# Shaping a minibinder for a Flavobacteriales prolyl isomerase

A tyrosine stands in a loop of the target, next to a leucine, offering a binder an aromatic ring to lean on and a backbone to hydrogen-bond with. The target is a peptidyl-prolyl cis-trans isomerase from Flavobacteriales, and the binder is a 70-residue pair of helices joined by a loop.

Target sequence: MRKTFSILFVVGTLLVIGCKENEARRPVSRSGGTFIKESVQRNKKLVGNEEKIIDSIIKSTPEIKYYSSTKGFWYFYETRNEKDTLTPKKGDVAYFDYEINDLYNNVIYTELELRPQTYFVDEQDIMMGLRYGIKLMRKNEKVTFLFPSHIAYGYLGDKNRIGPNVPLRCTVLLKDFKKNE

Starting binder: MSEEEEEEEMERLLEELFAFMYKRFKKLIEKYENENGKEFNSKELKLIRNGLIEAYEKLVEAFEEFRKKQ

That tyrosine is the target's Y155. Nearby lie a helical stretch from F35 to E51 and a charged patch containing D122, D125 and R131. All structures and binding effects here are computed from modelled interfaces, not measured. Replacements are always in the binder, and each candidate is compared with the parent, the best design so far.

## E7A/E30D/L45P

In the first helix, E7 only grazes target S31, while E30 rests against target R131 near the like-charged D122. L45, in the second helix, contacts target Y132. Carrying E7A/E30D/L45P, the binder is predicted to interact more weakly than the parent.

No reliable bound arrangement emerges. Proline disrupts helices, making L45P a natural suspect, but the replacements are not separated.

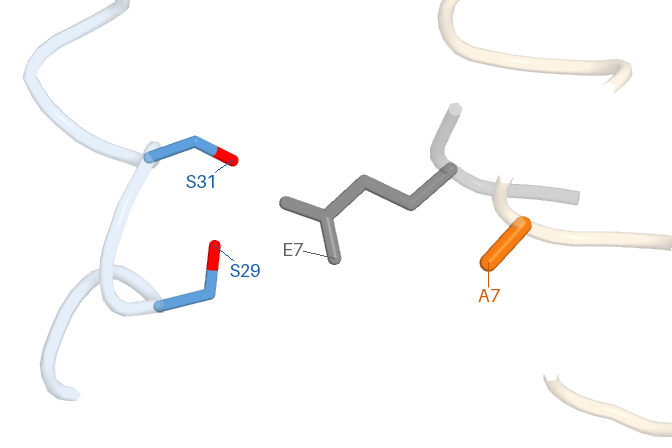
E7A overlaid on the parent's pose near target S29 and S31, with the old side chain gray, the new one orange and target residues blue. Each close-up shows one of several predicted models, with close polar atoms joined by dashes; only those that persist from model to model count as bonds in the text.

## K23Y/E57Y

K23, in the first helix, lies against target D125, and E57, in the second, against target K37. The K23Y/E57Y form is predicted to perform worse than the parent.

Its placement is uncertain. Each tyrosine removes a charge opposite in sign to its target neighbour, which may cost attraction.

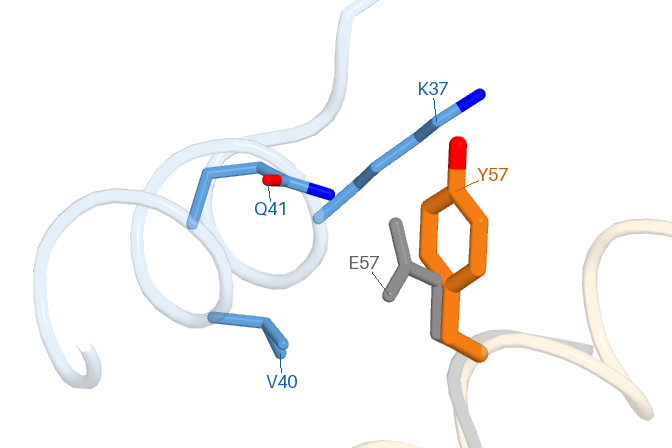
E57Y overlaid on the parent's pose, with target K37, V40 and Q41.

## F18W/K26T

Along the first helix, F18 nestles against target Y155 and L156, while K26 forms a salt bridge with target D125 and touches M128. F18W/K26T is predicted to leave a poorer binder than the parent.

The model cannot place it with confidence. Tryptophan may be too bulky, or threonine, short and uncharged, may be a poor substitute for lysine.

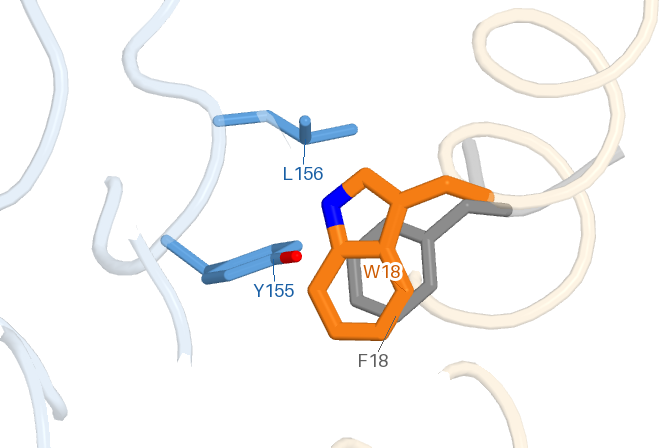
F18W overlaid on the parent's pose, with target Y155 and L156.

## N50Y/I53V/E64G

All three sit in the second helix. N50 hardly reaches target N43 and K44, I53 contacts target V40 and Y155, and E64 has no lasting partner. The N50Y/I53V/E64G variant is a better predicted binder and becomes the parent.

Y50 now lies against target N43 and K44, while V53 keeps only Y155. The binder shifts, letting R49 hydrogen-bond to target N43 and E57 engage target S39 and R42. The ring plausibly covers surface that asparagine cannot reach, though credit belongs to the set.

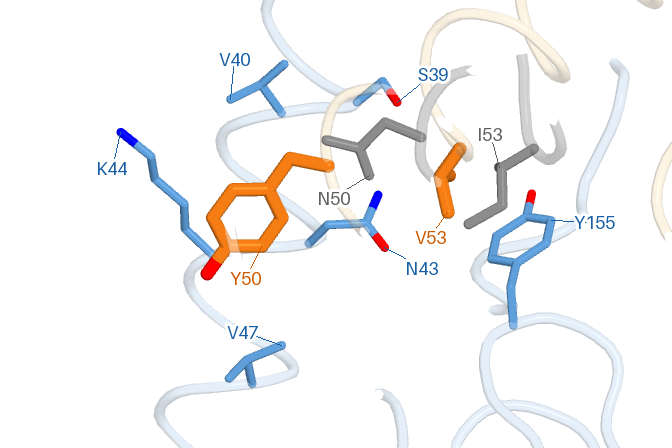
I53V and N50Y among target S39, V40, N43, K44, V47 and Y155.

## Y50R/V53F/R67I

Y50 and V53 hold the contacts just described, and R67, near the end of their helix, has no steady partner. The computed verdict on Y50R/V53F/R67I is strongly detrimental, so the parent stands.

No dependable pose results. Arginine could be repelled by target K44, and phenylalanine could crowd target Y155.

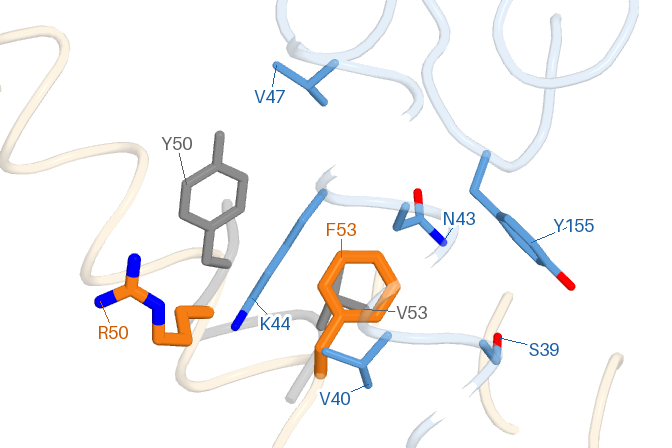
V53F and Y50R with target S39, V40, N43, K44, V47 and Y155.

## R49Y

R49, in the second helix, hydrogen-bonds to target N43 and N165 and touches H150. R49Y gives a large predicted gain in affinity and becomes the parent.

Y49 fits against target H150 and G154 and hydrogen-bonds to the backbone of Y155. The pose adjusts, bringing Y50 onto target V47. This replacement stands alone, so the credit is its own. A rigid ring with a polar tip probably suits this loop better than a flexible, charged chain.

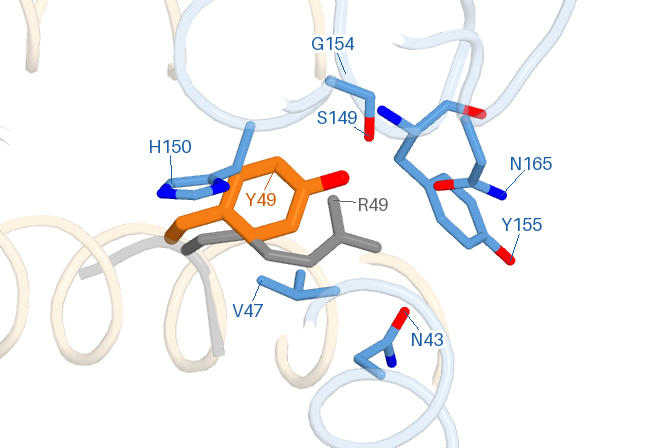
R49Y with target N43, V47, S149, H150, G154, Y155 and N165.

## A19F/F66W

Neither A19, in the first helix, nor F66, late in the second, contacts the target consistently. Carrying A19F/F66W, the binder forms a stronger predicted interaction, and both replacements enter the parent.

F19 reaches target L156 and K159, whose long hydrocarbon stem can support a ring. With a shift in pose, binder E39 regains contact with target Y132. W66 still has no partner, so F19 is the likelier contributor, although it is not tested alone.

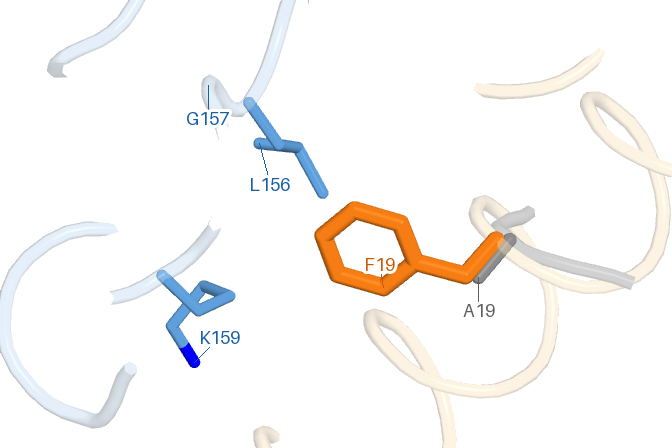
A19F beside target L156, G157 and K159, with the old binder overlaid on the new pose.

## E11L/Y49M

E11, early in the first helix, has no regular partner, whereas Y49 sits against the target's H150–Y155 loop. The E11L/Y49M form is predicted to perform far worse than the parent.

The binder has no convincing placement. Methionine offers neither a ring nor a hydroxyl, and losing them is the likelier cause.

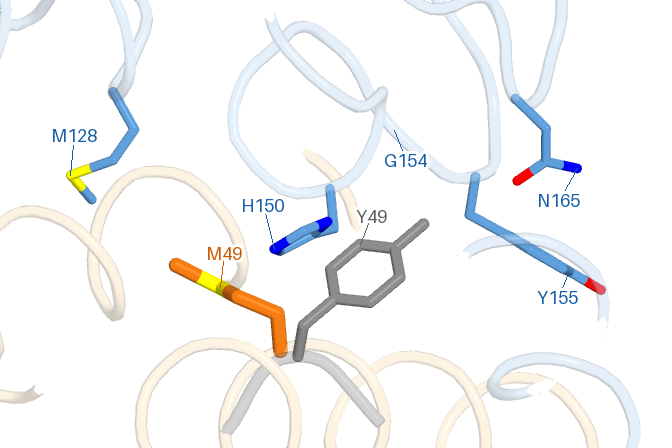
Y49M overlaid on the parent's pose, with target M128, H150, G154, Y155 and N165.

## E11R

Here the partnerless E11 changes alone, reversing its charge. E11R is predicted to leave binding about unchanged, and the parent stays.

R11 finds no steady contact either. The pose moves, and the salt bridge to target K159 passes from binder E15 to E16. This tolerance supports, without proving, the idea that Y49M drives the previous loss.

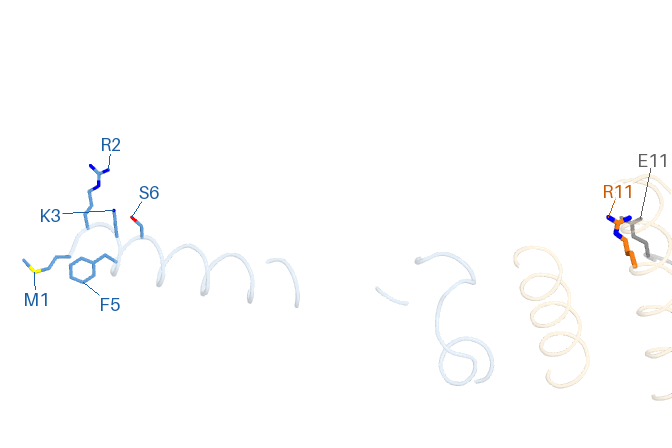
E11R with target M1, R2, K3, F5 and S6.

## R24Q/E30R

In the first helix, R24 has no stable target contact. E30 forms a salt bridge with target R131 but also presses close to the acidic D122. The R24Q/E30R variant is predicted to bind about as well as the parent and is not carried forward.

Q24 remains unengaged. R30 bridges to target D125, hydrogen-bonds to the D122 backbone and touches Q124 and R131. As the binder shifts, however, its K26 loses the bridge to target D125, and its E15 the bridge to target K159. Gains and losses appear to cancel.

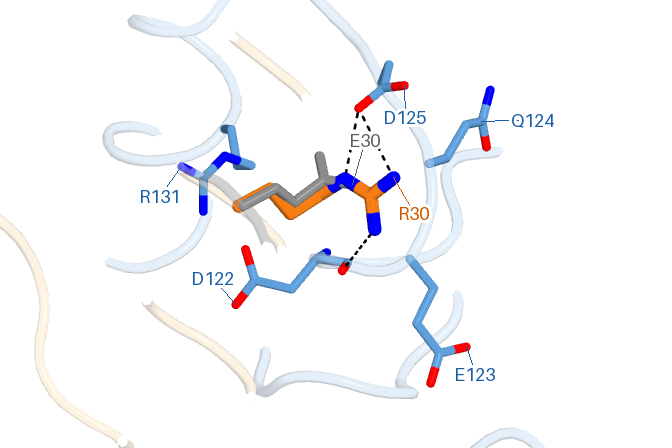
E30R with target D122, E123, Q124, D125 and R131, the old binder overlaid on the new pose.

## F18Y/S42A/E54A

F18 contacts target Y155 and L156. In the second helix, S42 touches target K71 and makes a backbone-to-backbone hydrogen bond with T70, while E54 rests on target I36 and S39. The computed verdict on F18Y/S42A/E54A is inconsequential, and the parent is retained.

Y18 keeps the ring contacts, and A42 keeps both interactions, as befits a hydrogen bond that needs no side chain. A54 only brushes the target helix, suggesting that the glutamate is dispensable in this combination.

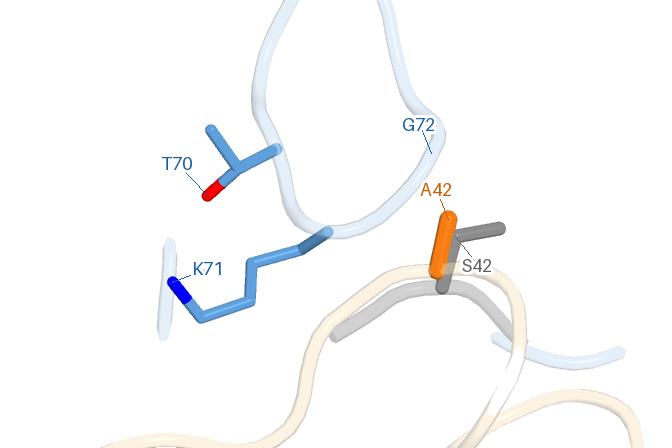
S42A beside target T70, K71 and G72.

## K26H

In the current parent, K26 bridges to target D125, hydrogen-bonds to the I126 backbone and touches M128. K26H brings a predicted loss in affinity and is dropped.

H26 keeps only the M128 contact. In the shifted pose, binder K23 and K27 bridge to target D125 without making up the loss. Lysine's reach and charged tip at this particular position seem to matter, which also fits the earlier result with threonine.

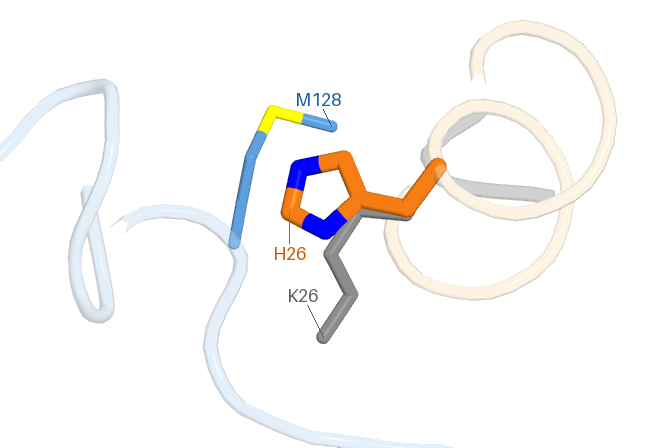
K26H beside target M128, with the old binder overlaid on the new pose.

## E15D/E39P/E54P

E15, in the first helix, touches target L156 and bridges to K159. E39, in the connecting loop, bridges to target K71 and touches Y132, and E54 lies on target I36 and S39. Carrying E15D/E39P/E54P, the binder is predicted to interact far more weakly than the parent.

No trustworthy pose is found. Since alanine is tolerated at 54, any harm there probably comes from proline distorting the helix. Removing the charge at 39 or shortening residue 15 may also contribute.

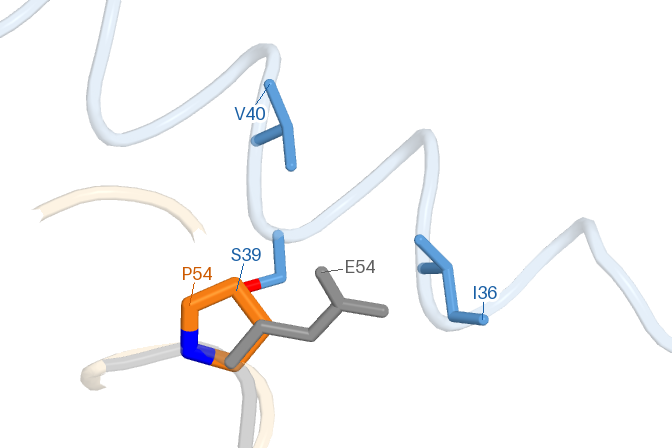
E54P overlaid on the parent's pose, with target I36, S39 and V40.

## E33I

E33, late in the first helix, forms a salt bridge with target R131 and both contacts and hydrogen-bonds to Y132. The E33I form is predicted to perform far worse than the parent.

I33 scarcely reaches target Y132. The binder moves, and its Y22 and K26 lose hydrogen bonds to the target backbone at A152 and I126, respectively. The carboxylate appears to be an anchor that a hydrocarbon cannot replace.

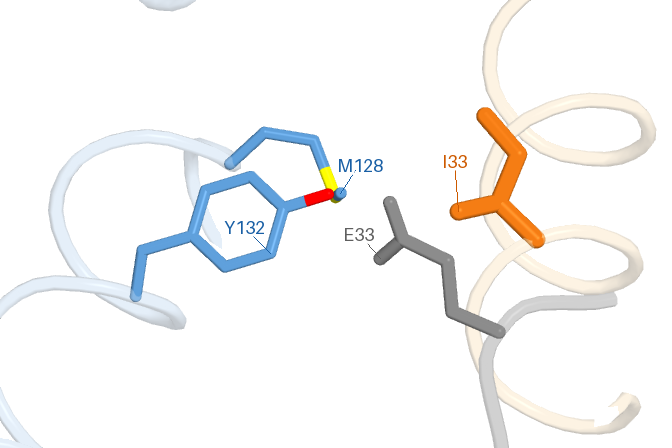
E33I with target M128 and Y132, the old binder overlaid on the new pose.

## E4M/N34M/Y50W

At opposite ends of the first helix, E4 has no steady partner, while N34 touches target K90 and hydrogen-bonds to D122. Y50 now spans target V40, N43, K44 and V47. E4M/N34M/Y50W is predicted to leave a much poorer binder than the parent.

M4 remains unengaged, and M34 touches target K90 and D122 without the hydrogen bond. W50 keeps only target V47, and the displaced binder loses the bond from its E57 to target S39. A poorly fitting larger ring and the lost polar bonds may share the blame.

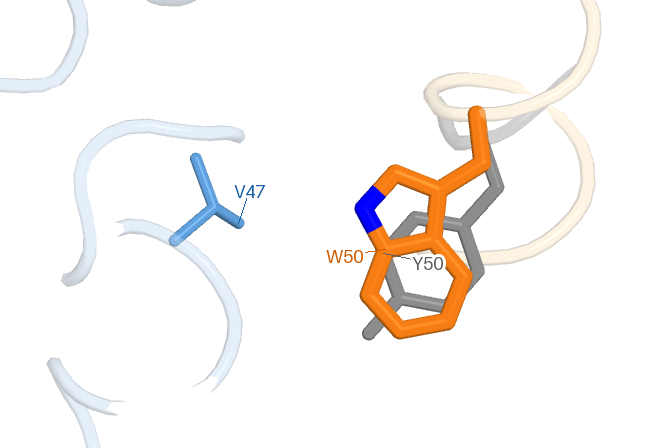
Y50W beside target V47, with the old binder overlaid on the new pose.

## N34D

N34, with its contacts to target K90 and D122, changes alone to an acid of similar shape. The N34D variant is a worse predicted binder, and the parent stands.

D34 gains a salt bridge to target K90 but, in a shifted pose, faces the like-charged D122 without the hydrogen bond. A neutral amide probably suits this spot because it can donate that bond, which neither aspartate nor methionine can.

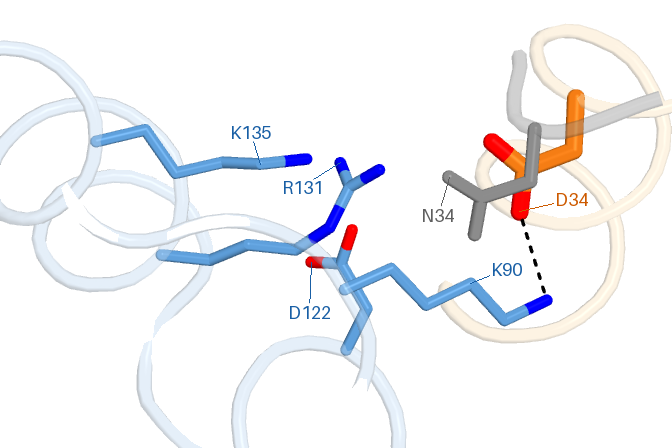
N34D with target K90, D122, R131 and K135.

## What the target asks of a binder

The best design carries A19F/R49Y/N50Y/I53V/E64G/F66W. It is predicted to bind far better than the starting binder, with a confidently modelled interface.

Final binder: MSEEEEEEEMERLLEELFFFMYKRFKKLIEKYENENGKEFNSKELKLIYYGLVEAYEKLVEAFGEWRKKQ

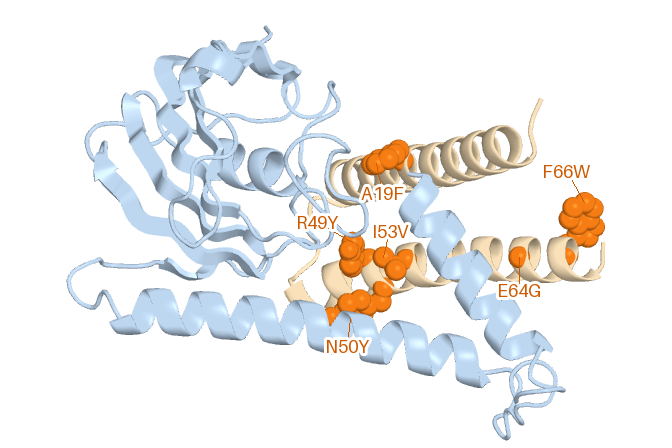
The final complex, with the target pale blue, the binder pale orange and side chains that differ from the start as orange spheres.

The predictions favor aromatic side chains around the target's H150–K159 loop. Tyrosine at binder position 49 has the clearest support, pairing ring contact with a backbone hydrogen bond. Phenylalanine or tyrosine serves at 18, F19 covers target L156 and K159, and binder Y22 hydrogen-bonds to the loop's backbone. Binder Y50 along the target helix and a compact V53 beside target Y155 are also favored, though only as part of a set.

At the charged patch, the predictions favor specific polar partners: glutamate at 33 for target R131 and Y132, lysine at 26 for target D125 and I126, and neutral asparagine at 34 for target D122. Binder positions 11, 24, 30, 42 and 54 tolerate the right substitutes without a predicted gain.

The predictions argue against a hydrophobic residue at 33, histidine at 26 and an acid at 34. On evidence from combined replacements, they also discourage proline within the helices, giving up the tyrosine at 49, and extra bulk at 18, 50 or 53.